The nanobody covers a mixed surface on its target, a DUF559 domain-containing protein from a marine sediment metagenome. The patch takes in a strand with exposed hydrophobic side chains, a loop with two consecutive prolines, a helix bearing glutamates and a tyrosine, and a stretch near the C terminus. All the structures and binding outcomes described here come from computation, not measurement.

Target sequence: MRDREETVTILTDAHLAVIRELERHGLGLMEEVEFPPYRADIYLPAYHALVEVDGAQHSAKADRKRDRELNAEYSLYVFHIAADDAKTPAKWLESLSAFLDYVQPTKDERWADCEMRTPWL

Starting nanobody: QVQLQESGGGLVQAGGSLRLSCAASGTIVSKNPMGWYRQAPGKQREWVAGIYRSGKTVYADFVKGRFTISRDNAKNTVFLQMNSLKPEDTAVYYCNRLGPGGSSGNRPWGKGTQVTVSS

In silico complex, binder last:
């Protein structure tokens, strides 16, 4: 088992690797966006969707509860990337592209339902 | 145009209770995840409690069972019952829709209601 400091470093590097790859593909993003009670790793405004970089210590049960609540209350979809896969875009880019194609057609409806645009944005 | 009017704050001794109210107009509280935020002097506004569209309630860890959020949909009003108050709860309390950027300048915020807890 990796120690806590090594685990934090790996996750930080994983987040940066994903962010760089998304930016390389021209995707606008926001980091550490609060959707109470949760704080999301990466928010993609153009898709009203989240990208989460998951460390080995994530609870699958807690992830399922969080994703359901984010969808029910904020109309968000969540794409998950394992931290160990983050530096190897070939392991997740095709899946992310398919995910974004899936969520794009409903983004305006989901955004309106969440009221993220106006009058408050 | 969304308008939010907080009330019910005041001066209270540690261990005491207050009930805050938030009357909303220009938005429907039952159609939004609504919540309470607070801001102490020199600090950023932080999330305290939320009530989902479904009616499910969620709380920041520091609440530890002391506060209860509720709403009255007919009156378009959200409440925060605060019990076992501590000096560190001293802040201006605001209500708003839950969402990104608790300290964002783009959301319409009310004037808030001052809560002061004396030791």

Residues are numbered sequentially along each chain, not by an antibody scheme. At the start, the binder's CDR2 faces the helix containing target E69 through Y74, while its W47 and V58 rest on the proline loop. CDR3 reaches from that loop to the strand and the C-terminal stretch. Each step makes two substitutions in the binder and is compared with the parent sequence, meaning the best design up to that point.

The first step changes L to K at position 98 and P to L at position 108, and the variant comes out far behind in the prediction. In the parent, CDR3 residue L98 packs against target P36 and Y74, while P108 has no lasting contact. Lysine may be a poor match for those two rings because of its charge. No reliable pose emerges, however, so its contacts are unknown.

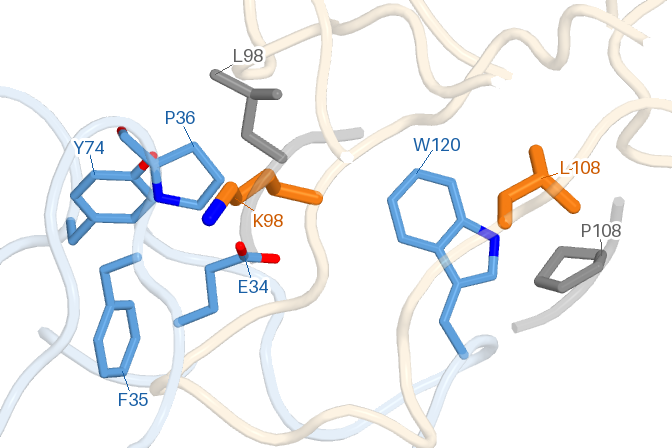
L to K at position 98 and P to L at position 108 near target P36 and Y74, with old side chains in gray, new ones in orange and target residues in blue. Only one of the repeated predictions is pictured each time, with dashes for its possible hydrogen bonds; the text follows the consensus of the predictions, so the two can differ.

Changing G to A at position 99 and P to D at position 108 is expected to reduce affinity sharply. Binder G99 only grazes target E34, P36 and Y74, and the variant cannot be placed with confidence. Even a methyl group could crowd this spot or restrict the CDR3 backbone, though the loss of P108 could also be responsible.

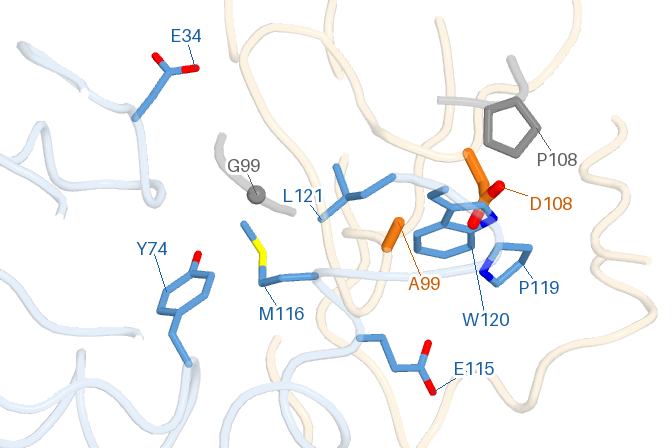
G to A at position 99 and P to D at position 108, with target E34, Y74, E115 and W120.

With L to T at position 98 and R to L at position 107, the design scores far below the parent sequence. Binder R107 has no steady partner, so the evident loss is the packing of L98 on target P36 and Y74. Threonine is shorter and more polar and may not reach both rings, but the model settles on no pose that would show this.

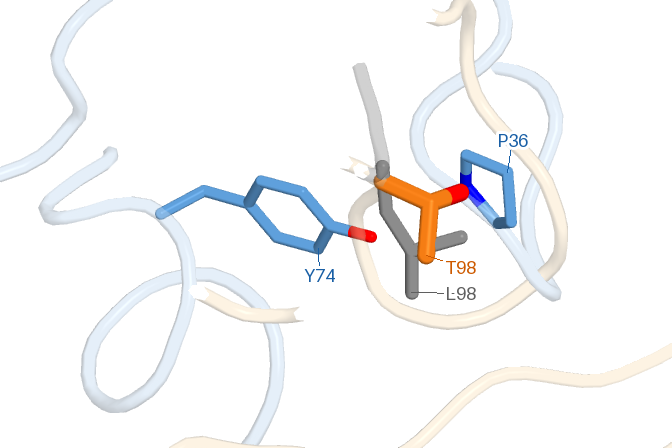
L to T at position 98, beside target P36 and Y74.

In CDR2, Y to M at position 52 and R to T at position 53 put the variant well behind in the prediction. Binder Y52 packs on target P37, E69 and E73 and hydrogen-bonds to E69. Its neighbor R53 hydrogen-bonds with A72 and E73 and forms a salt bridge with D113. Removing both the hydroxyl and the positive charge plausibly loosens the hold on this acidic region, and the binding mode becomes uncertain.

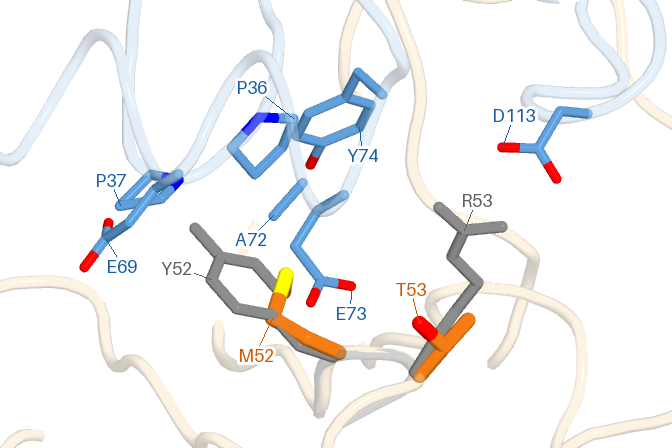
Y to M at position 52 and R to T at position 53, with target P37, E69, A72, E73 and D113.

The next step pairs Y to N at position 52 with V to W at position 58, and predicted affinity falls steeply. Both original CDR2 residues lie against target P37. Asparagine offers much less nonpolar surface than tyrosine, while tryptophan needs far more room than valine. Either could explain why no dependable complex is found.

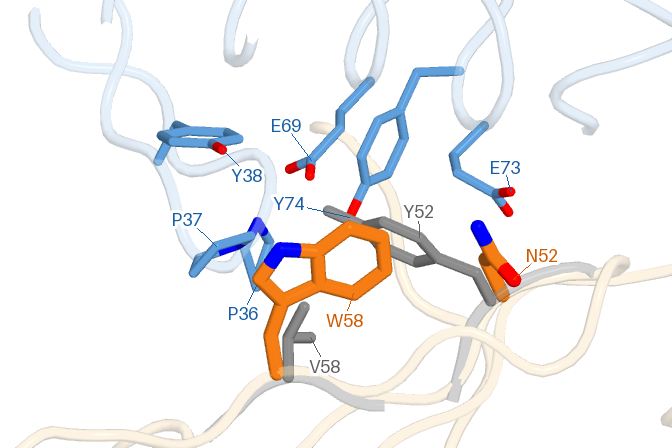
Y to N at position 52 and V to W at position 58, around target P36, P37, E69 and E73.

A variant with S to D at position 54 and R to Y at position 97 also scores far below the parent, without a convincing pose. Binder S54 lies at the edge of target E73, where an aspartate could be repelled. In CDR3, R97 hydrogen-bonds to the backbone of target C114 and E115, and tyrosine cannot reproduce arginine's array of donors.

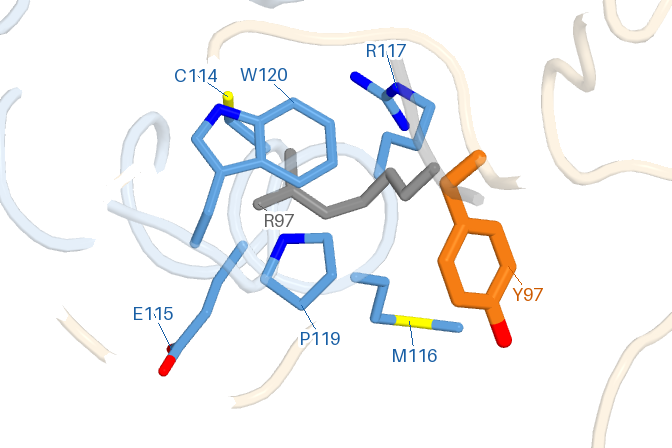
R to Y at position 97, near target C114, E115 and M116.

Substituting V to S at position 58 and G to S at position 102 is expected to bring a large drop in affinity. Binder V58 covers target P37, whereas CDR3 residue G102 makes no sustained contact. The variant's placement is unresolved. A likely cost is that serine gives the proline ring less hydrophobic cover, although a change in loop shape is also possible.

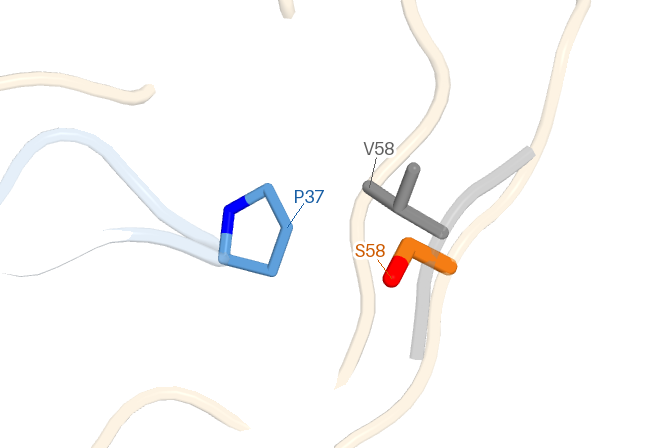
V to S at position 58, next to target P37.

The prediction puts L to Y at position 98, combined with N to R at position 106, far behind the parent sequence. Binder N106 has no regular contact, and the variant has no trustworthy pose. Tyrosine keeps a nonpolar face, but its broad, rigid ring may not fit where leucine meets target P36 and Y74. Together with the lysine and threonine variants, this suggests that shape matters here as well as hydrophobicity.

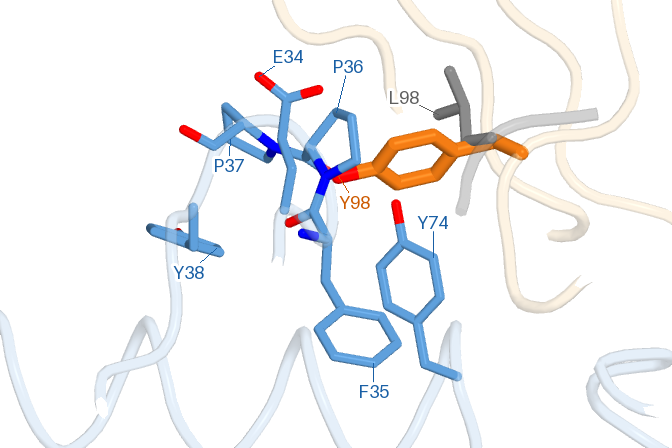
L to Y at position 98, among target F35, P36, P37 and Y74.

Making R to Y at position 53 and P to H at position 100 gives a design that scores far lower. Binder P100 sits on a hydrophobic patch formed by target V33, F35 and M116. Histidine is more polar and lacks proline's backbone constraint, while tyrosine at 53 gives up the salt bridge to target D113. Both ends of the interface may suffer, and no clear pose survives.

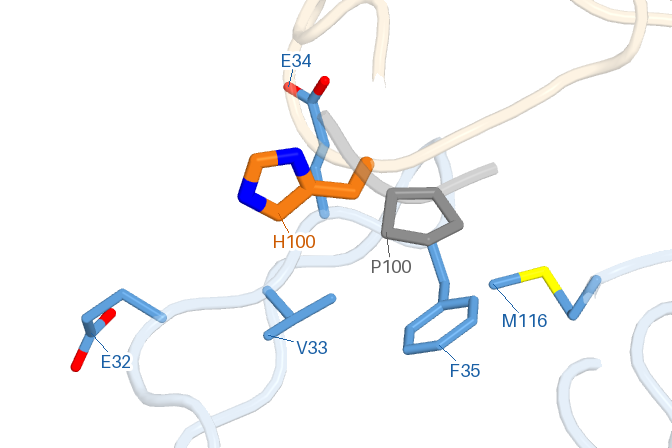
P to H at position 100, facing target V33, F35 and M116.

With G to Q at position 101 and R to N at position 107, the variant comes out far ahead in the prediction and becomes the parent sequence. Neither CDR3 position contacts the target steadily before or after, so direct contacts do not explain the gain, and neither substitution can be credited alone. An altered loop conformation is one possibility.

The pose does shift. Binder Y52 trades its hydrogen bond to target E69 for one to the P36 backbone. Binder K56 is no longer close to the like charge of target K65, and R97 leaves the E115 backbone. In this arrangement, binder R97 and P33 pack on target W111, and P100 reaches Y43.

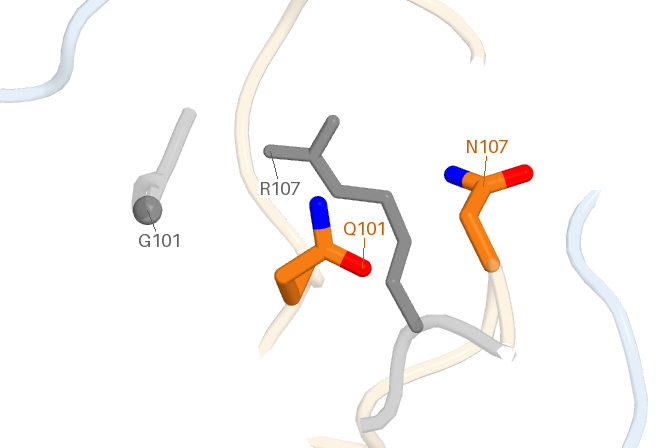
G to Q at position 101 and R to N at position 107, with no target residue close enough to be drawn.

On this background, Y to R at position 52 and S to T at position 104 are expected to reduce affinity greatly. Binder Y52 now packs on target E69, E73 and Y74, while S104 in CDR3 has no stable contact. Arginine might seem suited to the glutamates, yet the variant finds no credible pose. Position 52 may need nonpolar packing more than charge pairing.

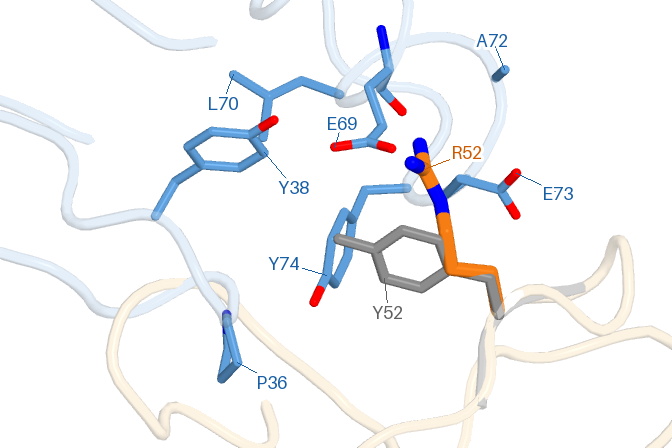
Y to R at position 52, with target P36, E69, E73 and Y74.

Combining Y to M at position 52 with R to Y at position 53 scores far below the parent sequence, and the complex is poorly defined. Binder R53 here hydrogen-bonds to target S75 and to the backbone of A72 and E73, where the helix ends. Arginine suits the exposed carbonyls of a helix end, and tyrosine would struggle to replace it. Because methionine at 52 appears only alongside a loss of R53, its own effect is unknown.

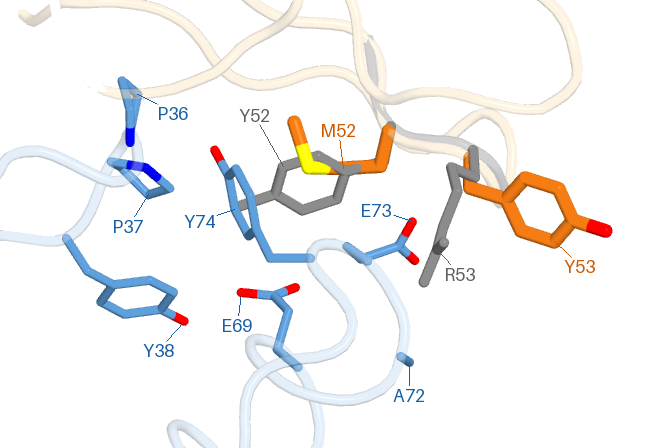
Y to M at position 52 and R to Y at position 53, near target P36, A72, E73 and Y74.

The step with V to F at position 58 and N to L at position 106 comes out behind in the prediction, by a clear but more moderate margin. Binder F58 packs on target P36 as well as P37, but the pose moves and Y52 loses its hydrogen bond to the P36 backbone. Binder L106 brushes only target C114, where asparagine skirted D113 through M116. The larger ring may gain its contact at the expense of the surrounding fit.

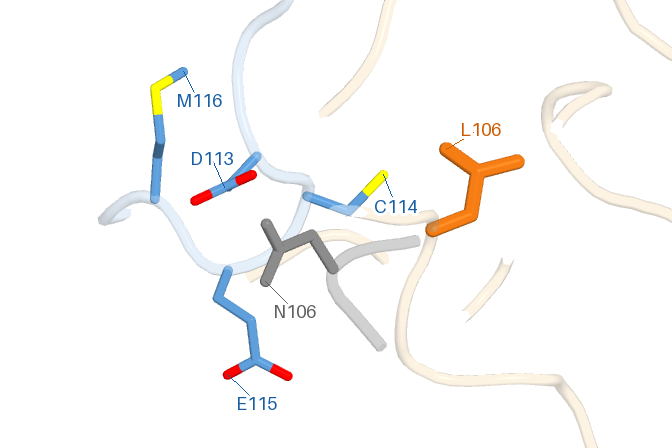
N to L at position 106, alongside target D113, C114, E115 and M116.

Changing G to D at position 99 and P to N at position 100 is expected to cut affinity heavily. Binder G99 lies lightly against target E34 through P36 and Y74, and P100 packs on V33, F35 and Y43. The variant has no well-defined pose. It plausibly suffers from placing an acid near E34, from putting a polar amide on a hydrophobic patch, or from losing the geometry of the glycine-proline turn.

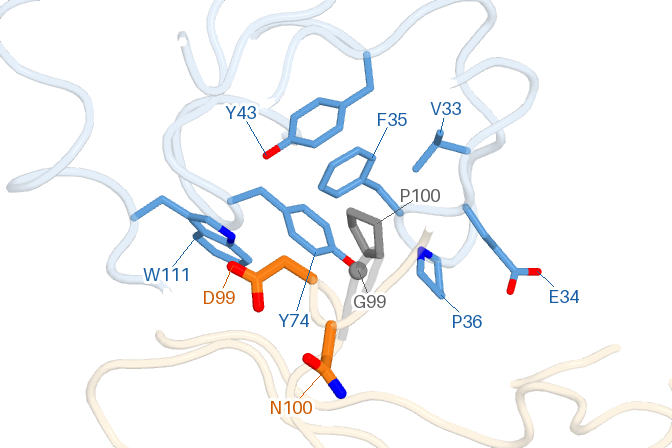
G to D at position 99 and P to N at position 100, with target V33, E34, F35 and Y43.

A design carrying V to Y at position 58 and G to F at position 99 scores far below the parent and cannot be placed reliably. It adds aromatic bulk both against target P37 and where the binder's backbone passes close to P36 and Y74. Small, acidic and aromatic replacements for G99 all appear in losing variants, which is consistent with there being little room for a side chain.

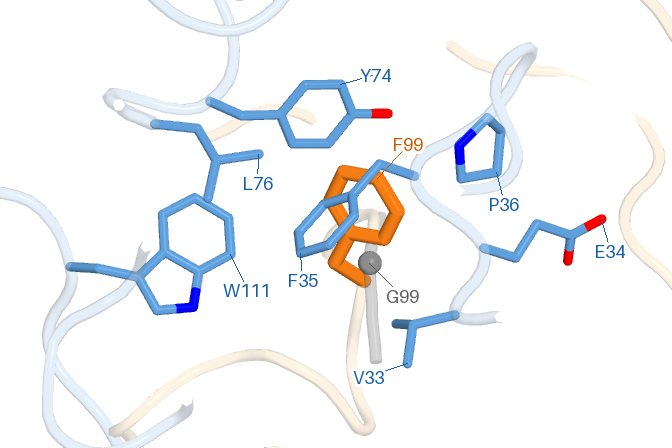
G to F at position 99, among target E34, F35, P36 and Y74.

Predicted affinity drops a long way with R to N at position 53 and N to Y at position 106. Asparagine can donate hydrogen bonds, but it is neutral and probably too short to span target A72, E73 and S75 as binder R53 does. Tyrosine also adds bulk where N106 skims the C-terminal stretch. With no firm pose, the two effects cannot be separated.

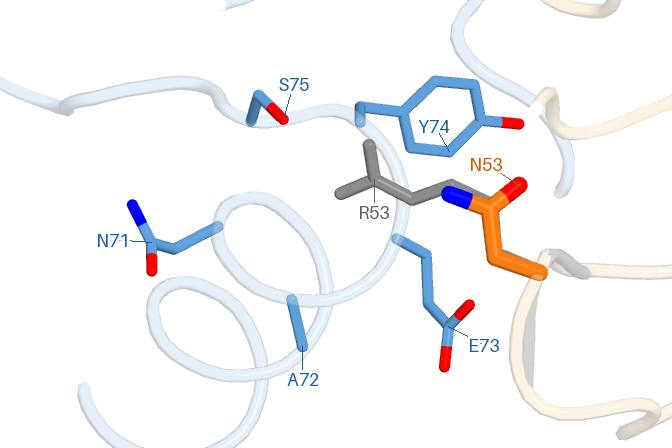
R to N at position 53, beside target A72, E73 and S75.

Next come L to N at position 98 and S to E at position 104, which fall far behind in the prediction and leave the binding mode undetermined. Binder S104 has no persistent contact, while L98 still packs on target P36 and Y74. Asparagine is close to leucine in shape but polar, so the result suggests that these rings favor a hydrocarbon partner.

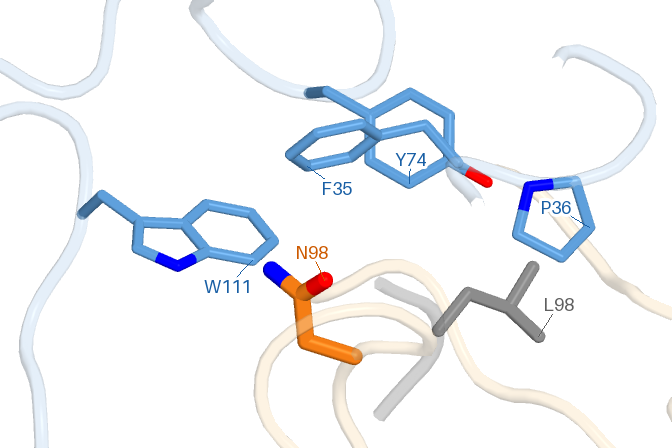
L to N at position 98, with target F35, P36, Y74 and W111.

With P to V at position 33 and R to V at position 97, the design scores well below the parent sequence. Binder P33, in CDR1, packs on target Y74 and W111, and R97 lies against W111 while hydrogen-bonding to the A112 backbone. Valine at 97 has neither that reach nor a side-chain donor, and valine at 33 may reshape CDR1. No assured pose is available to say which matters more.

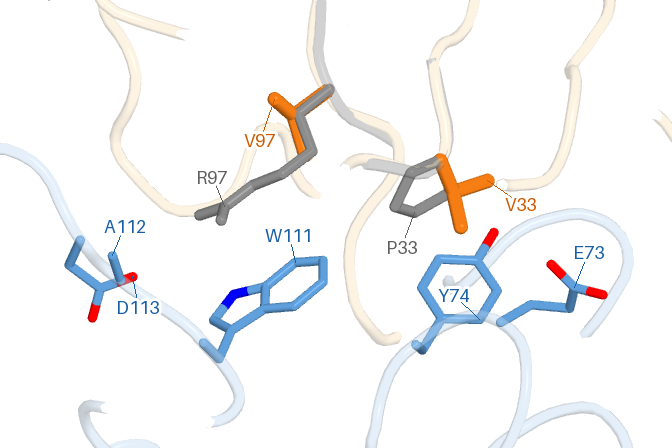
P to V at position 33 and R to V at position 97, near target Y74, W111 and A112.

Changing Y to L at position 52 and G to P at position 102 is expected to enhance affinity, and both substitutions are kept. Binder L52 packs on target E73 and Y74, giving up the tyrosine's contact with E69 and its hydrogen bond to P36. Position 102 still has no steady contact, but the pose shifts and binder P100 now also packs on target M30. Leucine may sit more compactly against the helix, or proline may stiffen CDR3 in a useful shape. Either way, the design can do without a tyrosine at 52.

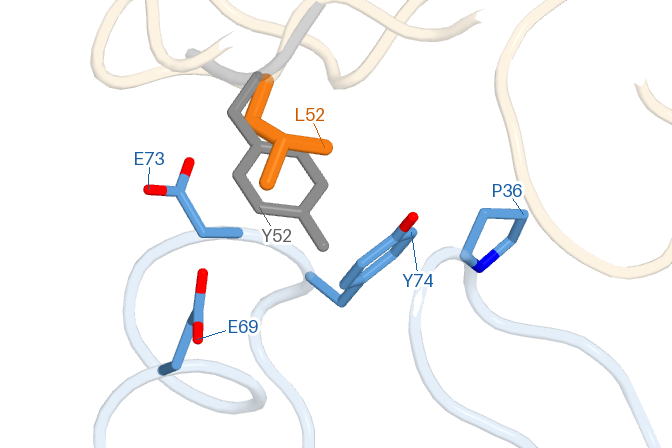
Y to L at position 52, with target P36, E69, E73 and Y74.

This variant, carrying L52, Q101, P102 and N107, is the best overall. It comes out far ahead of the starting nanobody in the prediction, and its interface is modelled with confidence.

Final nanobody: QVQLQESGGGLVQAGGSLRLSCAASGTIVSKNPMGWYRQAPGKQREWVAGILRSGKTVYADFVKGRFTISRDNAKNTVFLQMNSLKPEDTAVYYCNRLGPQPSSGNNPWGKGTQVTVSS

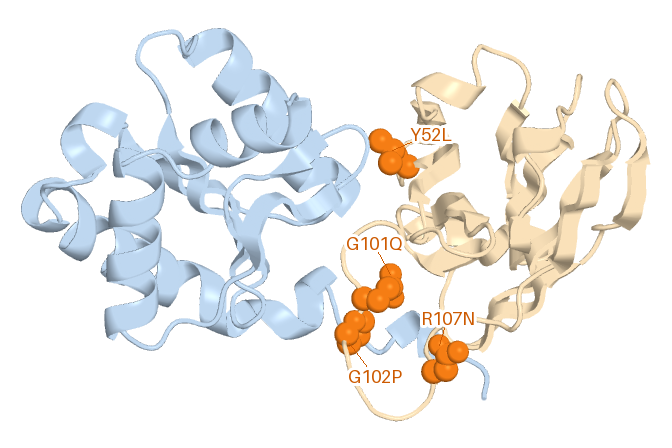
The whole final complex, with the target in pale blue, the binder in pale orange and the side chains that differ from the start as orange spheres.

For this target, the predictions favor compact nonpolar side chains against the exposed rings and the strand. Binder L98 meets target P36 and Y74, L52 meets E73 and Y74, and P33 meets Y74 and W111. Binder P100 covers target M30, V33, F35 and Y43, with a glycine before it. Framework W47 on target P36 and a modest hydrophobe, V58, on P37 complete this surface.

Around it, the modelled interface uses basic residues and hydrogen-bond donors. Binder R53 packs on target E73 and bonds to it through the backbone, S54 also hydrogen-bonds to E73, and K56 pairs with E69. Binder R97 lies on target W111, and framework V2 touches R117.

The predictions argue against polar or bulky replacements for binder L98, any side chain at 99, polar residues at 100, aromatics or serine at 58, asparagine or arginine at 52, and the loss of R53 or R97. Since every substitution comes in a pair, these are patterns and not isolated effects. Both predicted gains include changes in the part of CDR3 that makes no steady contact, at positions 101, 102 and 107, so that stretch is worth exploring while the packing residues beside it stay in place.